# A minibinder against ribosomal silencing factor RsfS

Target, RsfS from Spirochaetota (possibly one domain of the protein): MILTGGIVKTEIHEQARGCAKALSDGKGLEISIIDLTELGSWTDFFVVAGATSITHMRGLLRNLEEHAHLQGIAALRRPQLQEDDEWCLVDYGDFVVHIMSQGARQFYDLESLWHEGQIERLAE

Starting binder, 68 residues: NNKPVSEEEALEILSAIMEAYQRKVKDPEELIKAMKAIAELRKMLKKGELDGKTEEEIIKLFKEKLKQ

Co-folded model of the target and the binder:
Amino acid sequence: MILTGGIVKTEIHEQARGCAKALSDGKGLEISIIDLTELGSWTDFFVVAGATSITHMRGLLRNLEEHAHLQGIAALRRPQLQEDDEWCLVDYGDFVVHIMSQGARQFYDLESLWHEGQIERLAE
Amino acid sequence: NNKPVSEEEALEILSAIMEAYQRKVKDPEELIKAMKAIAELRKMLKKGELDGKTEEEIIKLFKEKLKQ
């Protein structure tokens, strides 16, 4: 039996995947997971999901928070979403979730910024 | 304040700084600089290089990294 040194990374990766699935269940668009672990970046993973409207962003955030609560995953700060927000950032410490309007996603282009990381696209 | 922060408190401070920049700064180039500064400080935190620092000292360090 081979023991890997990535036991903690595997757990964090699965937590990020679980959050990505919760966003997919809410019809989040083009969901991606960016693996930043080899870059020594801000956090280990980014989860990025698109939203079509502020109402859709609120629904995605609610799904994410419900999933995280059931899994015992606490955000470092309480997420807040204001009427005109186009980018909701939820920092779980070991990974960060970005829920973004199409415009914000194009403008900031986080996948290209951290493109040296491996990108996993959530399958349909 | 003046007292050293725990590792958990430091992580929360860095998260709060990033969130404040994400909401206030609209220029992507400036936001990218903030993200890179935060990334460097989180690396230092994992290495224990922020041990003994106060909140004020962490904010000052972020501002110094932001200038680089």

## The site

The target's site centres on strand residues W87, L89, V90 and D91. Around them lie a loop carrying G40, S41 and W42, a loop running from L76 to D85, and a hydrophobic stretch that includes F107, Y108, L110, L113 and W114. The starting binder covers this surface with two helices. Helix 1 runs past the target's L76, R77 and L89, while helix 2 reaches from the target's F107 to its W42.

All structures and binding effects described here come from model predictions, and none is an experimental measurement. Each step mutates the running best and is compared with it.

## The two helices and their connecting loop

Step 1 is M35V, in helix 2, where the methionine rests against the target's L110. Predicted affinity is far lower, and the binder has no reliable placement on the target. Valine branches right beside the backbone and is poorly suited to helices, so it may disturb this part of helix 2.

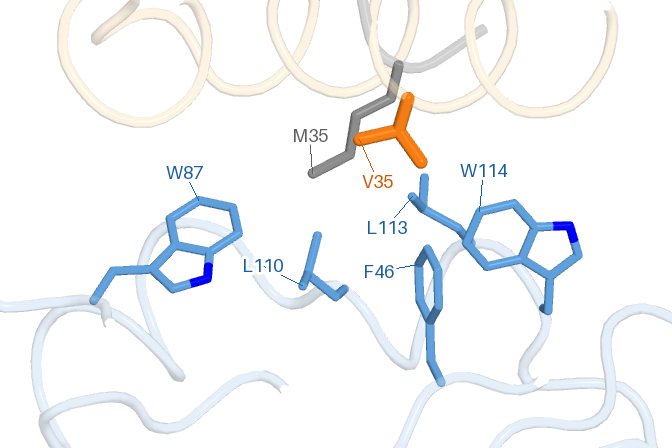
M35V near target F46, W87, L110, L113 and W114, with the old side chain in gray, the new one in orange and target residues in blue. Dashes in these pictures mark polar contacts in a single prediction; some don't hold up in repeat predictions, and the text doesn't count them.

Step 2, R23K, changes a helix 1 arginine that forms a salt bridge with the target's D85 and a hydrogen bond to its Q80 backbone. Computed binding stays about level, and the mutation is not kept. Lysine makes the same interactions, although the binder's R42 loses its hydrogen bond to the target's G93 backbone. A long, positive side chain seems sufficient at position 23.

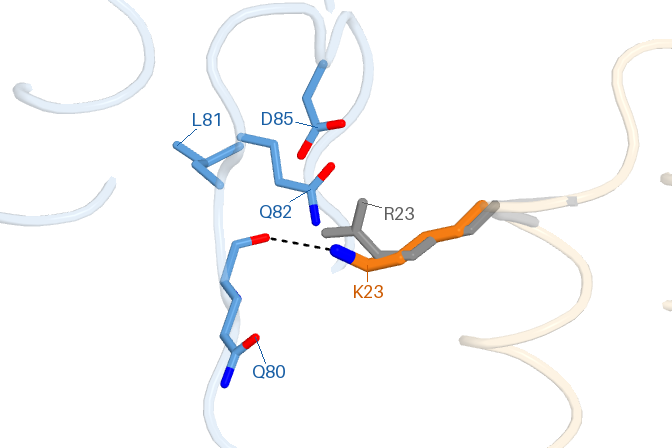
R23K beside target Q80, L81, Q82 and D85.

In step 3, Q22I replaces a helix 1 glutamine that lies on the target's W87 and L89 and hydrogen bonds to the W87 backbone. The variant is predicted to bind more tightly and becomes the running best. Isoleucine gives up the hydrogen bond but stays on both side chains, and the binder's S15 and E19 now pack against the target's D91 and R77, respectively. Covering a nonpolar patch with a nonpolar residue is probably worth more than the lost bond.

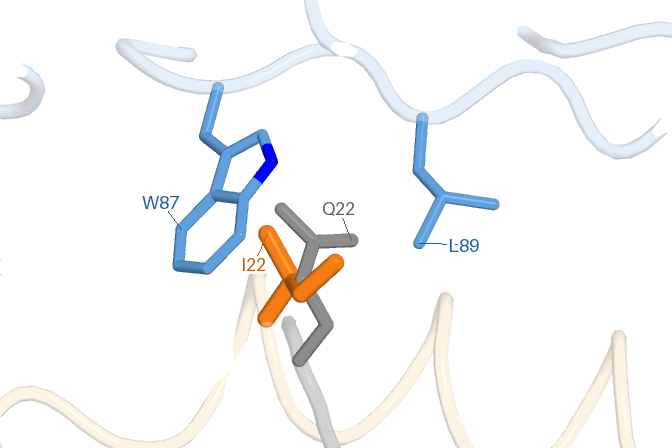
Q22I against target W87 and L89.

Step 4 makes E19S in helix 1, where the glutamate lies along the target's R77 and forms a salt bridge with it. This is a much poorer predicted binder, with no dependable pose. Serine is probably too short to reach R77, though this mutation cannot separate the loss of length from the loss of charge.

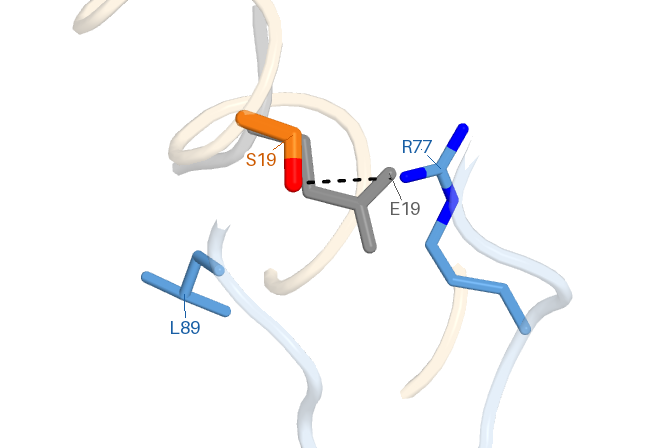
E19S near target R77 and L89.

Step 5 is D27S, at a position in the loop between the helices that has no consistent contact with the target. Computed binding goes up, and the mutation joins Q22I in the running best. The serine only grazes the target's F107 and Y108, but the binder's V25 now packs on Y108, and its I32 shifts from the target's L113 to W114. The benefit may be indirect, with an uncharged residue letting the loop settle against the aromatic rings.

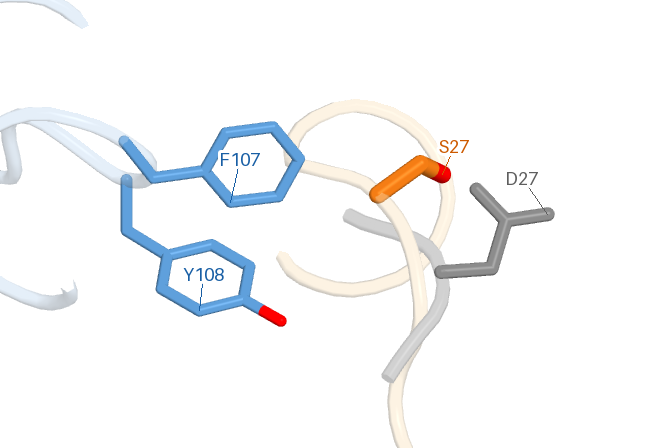
D27S next to target F107 and Y108.

## The central strand and the aromatic patch

Step 6 combines S15K, E19Q and P28K. In helix 1, S15 touches the target's L76 and hydrogen bonds to its D91, and E19 pairs with its R77. At the start of helix 2, P28 sits on the target's F107, Y108 and L113. Predicted affinity is far lower, and the binder adopts a different pose. K15 lands on the target's F107 and Q19 on its L113, while K28 lies by its W42 and V96, forming a salt bridge with D91 and a hydrogen bond to the G93 backbone. The lysines may not fit the original arrangement, but no single mutation can be blamed.

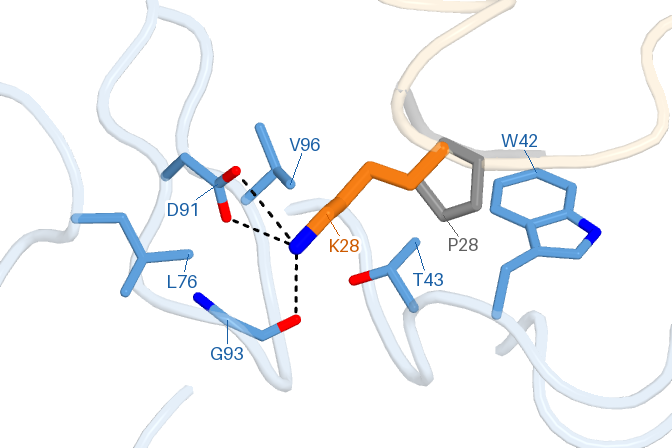
P28K near target W42, D91, G93 and V96, with the old binder laid onto the new pose.

Step 7 tries M35Y. In the running best, this methionine contacts the target's F46 and W114. The variant is expected to be a weaker binder. Tyrosine touches the same residues, and the binder's I32 gains contact with the target's L113, so the contacts do not explain the decline. A rigid ring may be awkward to accommodate here.

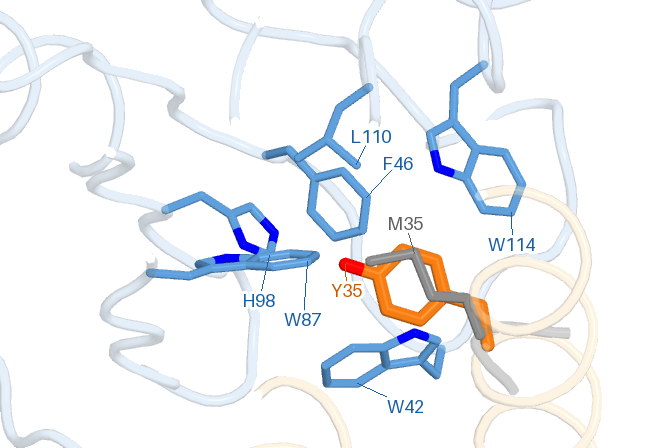
M35Y among target W42, F46, W87, L110 and W114.

In step 8, V25H alters a loop valine that packs against the target's Y108 and hydrogen bonds to it through the binder's backbone. Computed binding goes down. Histidine hardly meets Y108, and the backbone hydrogen bond passes to the binder's K26. The more polar ring is likely a poorer packing partner for the tyrosine.

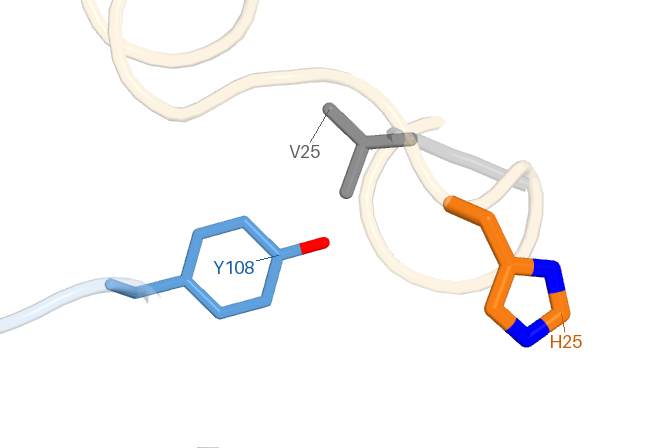
V25H beside target Y108.

Step 9 brings together E19Q, I22M and V25R, at the residues that engage the target's R77, its W87 and L89, and its Y108, respectively. The design is predicted to bind much more weakly. Q19 moves from R77 to L89, M22 keeps the isoleucine's partners, and R25 leaves Y108 for a salt bridge with the target's E86. The binder's P28 also loses Y108. Withdrawal from that tyrosine is a plausible cause, though the mutations are not tested separately here.

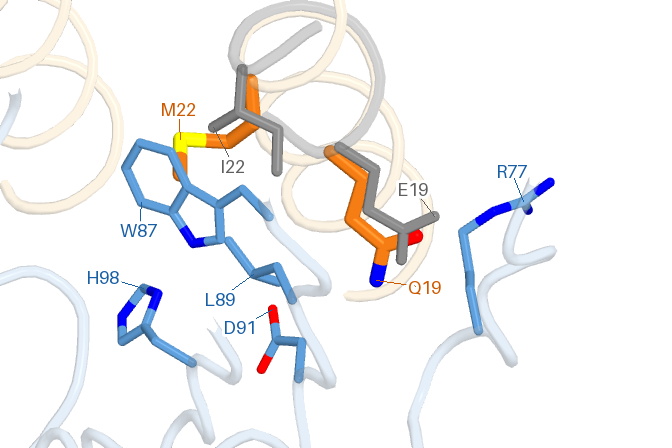
I22M and E19Q near target R77, W87, L89 and D91.

Step 10, M35L, returns to the methionine that touches the target's F46 and W114. The result is a poorer predicted binder. Leucine keeps W114 but trades F46 for the target's W42, and the binder's I32 slips from W114 to L113. With valine, tyrosine and leucine all falling short, the position seems sensitive to branching or rigid bulk, and hydrophobicity alone is not enough.

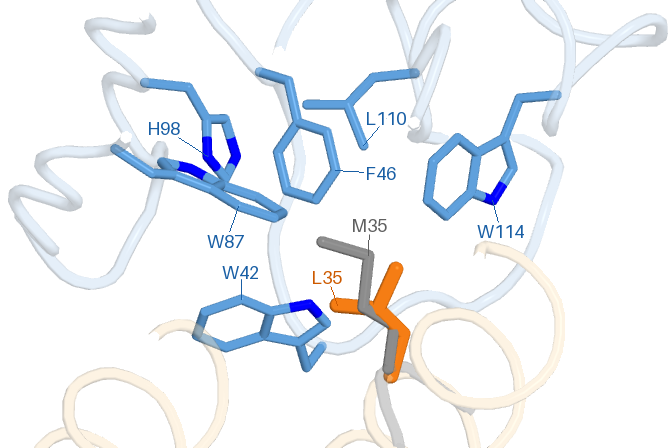
M35L among target W42, F46, W87 and W114.

## The target's W42, L76 and the interface rim

Step 11 is R42K in helix 2. The binder's arginine lies against the target's W42 and forms a salt bridge with its D91. Predicted affinity is much lower. Lysine keeps neither interaction, instead hydrogen bonding to the W42 backbone, and the binder's L11, S15 and E19 lose their packing on the target's L76, D91 and R77. Arginine's flat, far-reaching guanidinium group can probably serve the ring and the carboxylate together in a way that lysine cannot.

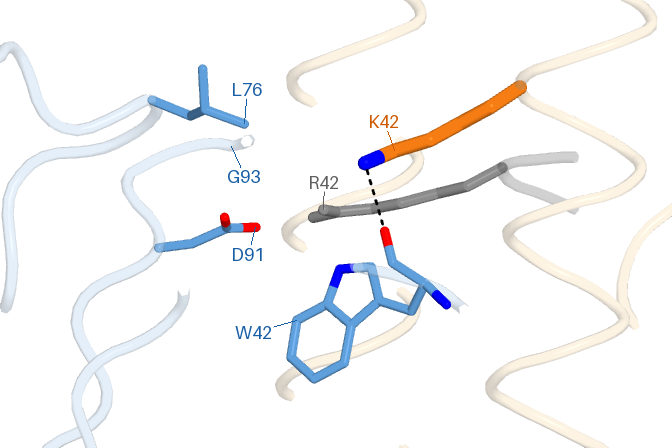
R42K near target W42, L76, D91 and G93.

Step 12 combines E12P, A16K and R42L. In helix 1, E12 brushes the target's L76 and R77, and A16 rests on R77, while the binder's R42 links the target's W42 and D91. Computed binding goes down sharply, and the pose changes. P12 and K16 make no lasting target contact, and L42 ends up on the target's L113. A proline within a helix, a positive charge beside R77 and the lost salt bridge could each contribute.

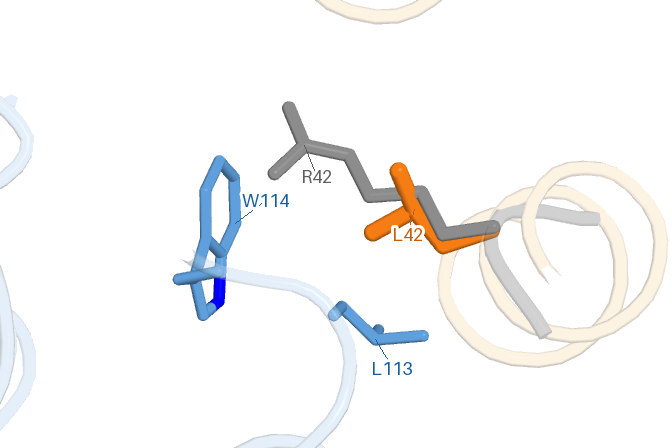
R42L near target L113 and W114, with the old binder laid onto the new pose.

In step 13, L11N replaces the helix 1 leucine that packs against the target's L76. The variant is expected to be a far weaker binder. Asparagine scarcely reaches L76, which suggests that this nonpolar contact matters for holding down the end of the helix.

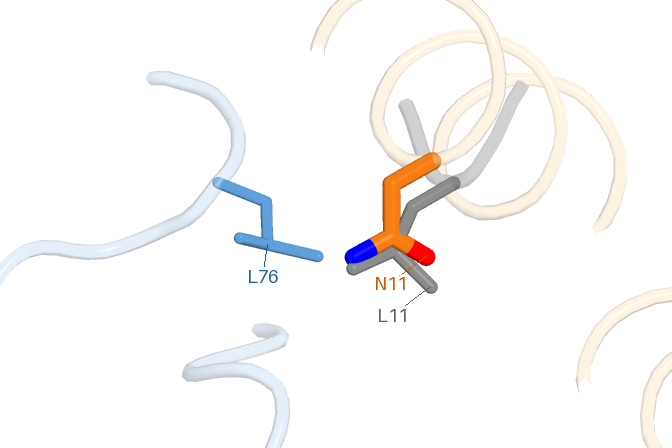
L11N beside target L76.

Step 14 makes I38V, at a helix 2 residue lying on the target's W42. Predicted affinity is essentially unchanged, so isoleucine stays. Valine still contacts the tryptophan, and the extra methyl group apparently adds little.

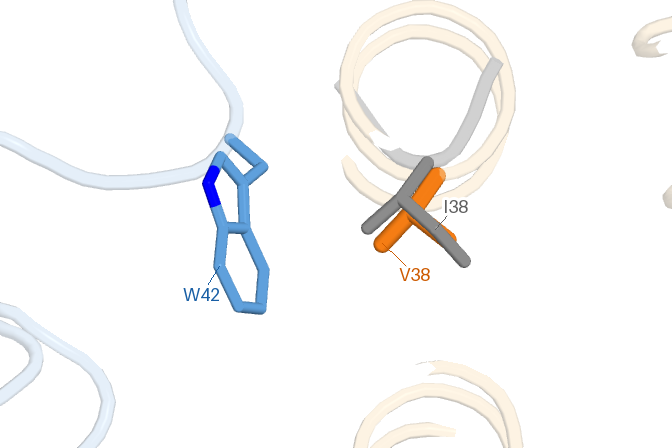
I38V against target W42.

Step 15 is P28I, at the proline that sits on the target's F107, Y108 and L113. The variant is predicted to bind about as tightly as the running best and is not adopted. Isoleucine retains only L113, and the binder's I32 moves from the target's W114 to L113. The proline's aromatic contacts therefore seem dispensable, at least with another nonpolar residue in its place.

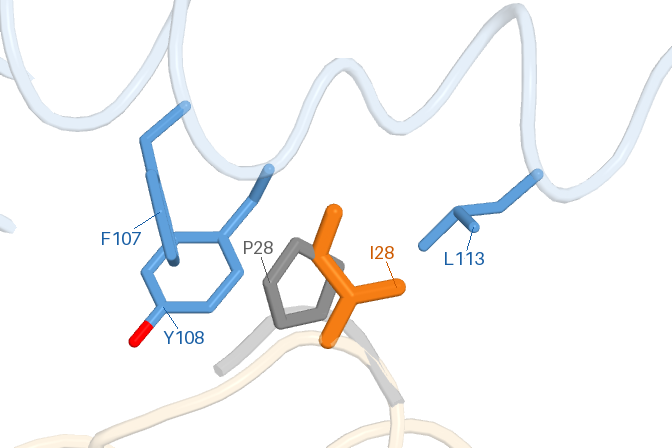
P28I near target F107, Y108 and L113.

Step 16 joins L11R, A16I and V25L, whose original residues pack on the target's L76, R77 and Y108, respectively. This is a far poorer predicted binder. R11 makes only glancing contact with L76, and I16 stays on R77, although the binder's E19 stops packing there. L25 keeps the valine's interactions and adds the target's W87. The loss of leucine 11 is a likely contributor given step 13, but the other mutations may share the cost.

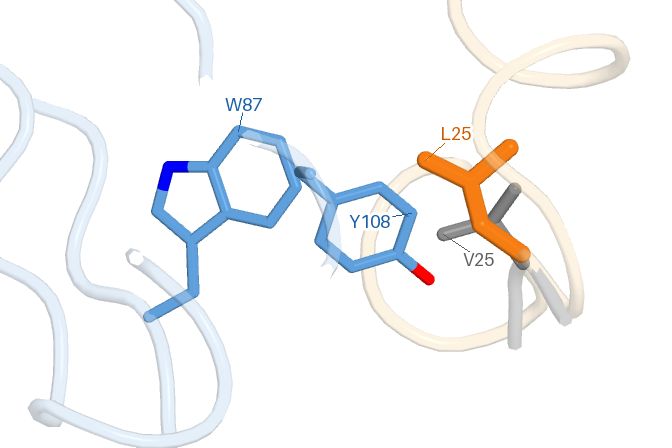
V25L against target W87 and Y108.

Step 17, A39N, changes a helix 2 alanine that touches the target's W42. Computed binding goes down. Asparagine keeps that contact, adds the target's S41 and hydrogen bonds to the W42 backbone, so the contacts offer no clear explanation. Burying a larger polar group may cost more than the new bond returns.

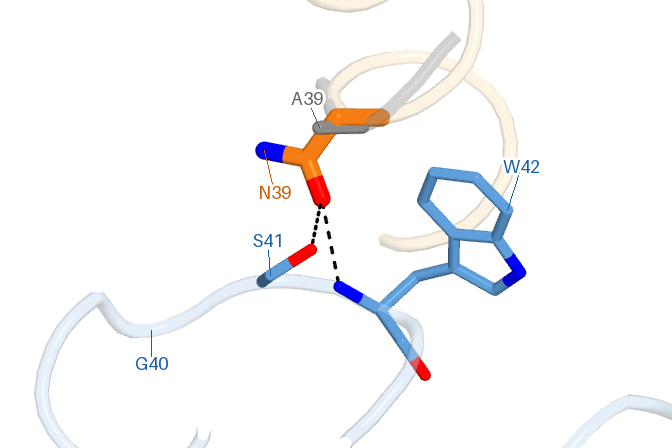
A39N beside target G40, S41 and W42.

## The middle of the interface

Step 18 combines E19Q, M35G and I38M. Beforehand, E19 forms its salt bridge with the target's R77, M35 contacts the target's F46 and W114, and I38 lies on its W42. The design is expected to be a stronger binder, and all three mutations enter the running best. Q19 packs on the target's R77 and L89 and hydrogen bonds to their backbones. G35 only skims W42, while M38 stays on it. The binder's L31 gains the target's W114, and its I32 gains L113.

Glutamine keeps the reach that serine lacks, and removing the side chain at 35 may let helix 2 settle closer. Neither idea is tested alone, and E19Q also appears in the unfavorable combinations of steps 6 and 9, so the credit belongs to the set.

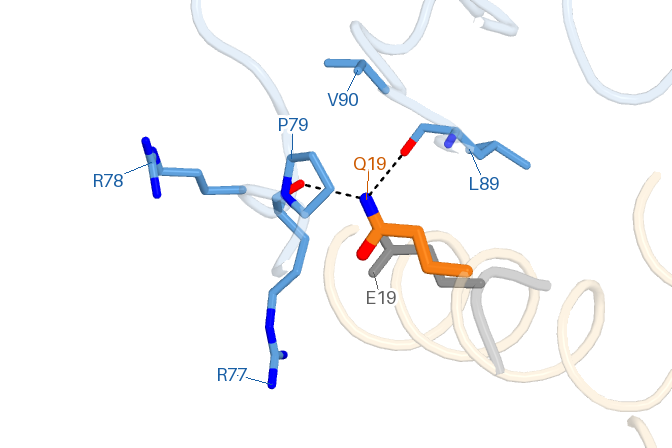
E19Q near target R77, R78, P79, L89 and V90.

Step 19 is L31F, at a helix 2 leucine surrounded by the target's W87, Y108, L113 and W114. Predicted affinity barely moves, and leucine is retained. Phenylalanine keeps W87 but exchanges the other partners for the target's F46 and L110, while the binder's Q19 gains contact with the target's P79. The ring seems to swap one hydrophobic fit for a comparable one.

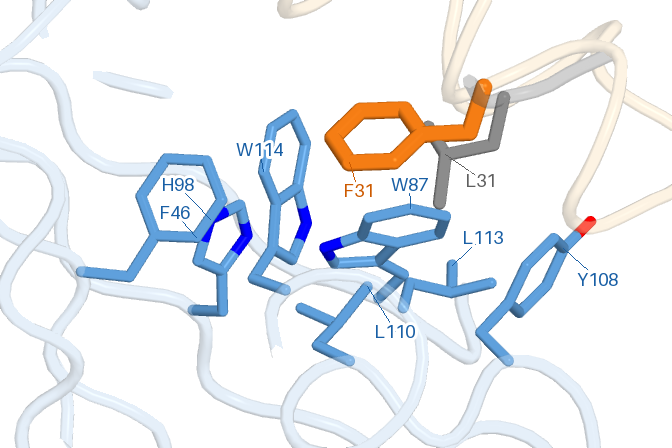
L31F among target F46, W87, Y108, L110, L113 and W114.

## The resulting design

The best design overall comes from step 18 and carries E19Q, Q22I, D27S, M35G and I38M. It is predicted to bind far more tightly than the starting binder, and its modelled interface is confident.

Final binder: NNKPVSEEEALEILSAIMQAYIRKVKSPEELIKAGKAMAELRKMLKKGELDGKTEEEIIKLFKEKLKQ

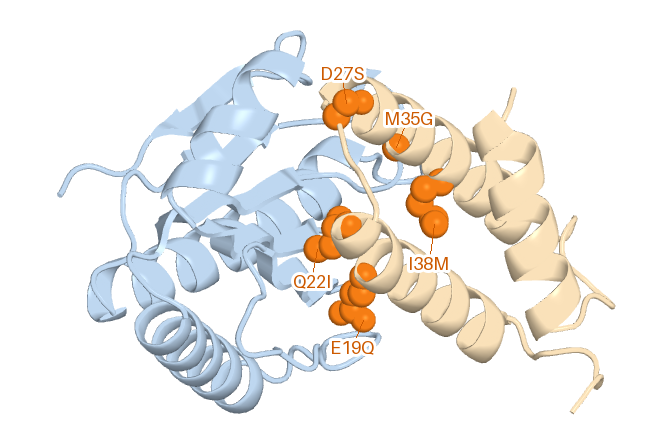
The final complex, with the target in pale blue, the binder in pale orange and the side chains that differ from the start as orange spheres.

## What RsfS wants from a binder

The predictions favor arginine at binder position 42, spanning the target's W42 and D91, and leucine at 11, against its L76. They also favor nonpolar cover for the rest of the site: isoleucine at 22 on the target's W87 and L89, valine at 25 on its Y108, and leucine or phenylalanine at 31 by its W87. Serine is preferred to aspartate at loop position 27.

Position 19 appears to need a polar side chain long enough to reach the target's R77. Glutamine there is favored in combination with glycine at 35 and methionine at 38. There is more latitude at 23, where arginine or lysine pairs with the target's D85, and at 28 and 38, which each accept more than one nonpolar residue.

The predictions disfavor lysine at 42, asparagine at 11 or 39, serine at 19, histidine at 25, and branched or aromatic side chains at 35. An added hydrogen bond or salt bridge does not by itself raise computed binding, and the designs that shift into a different pose are predicted to bind far more weakly.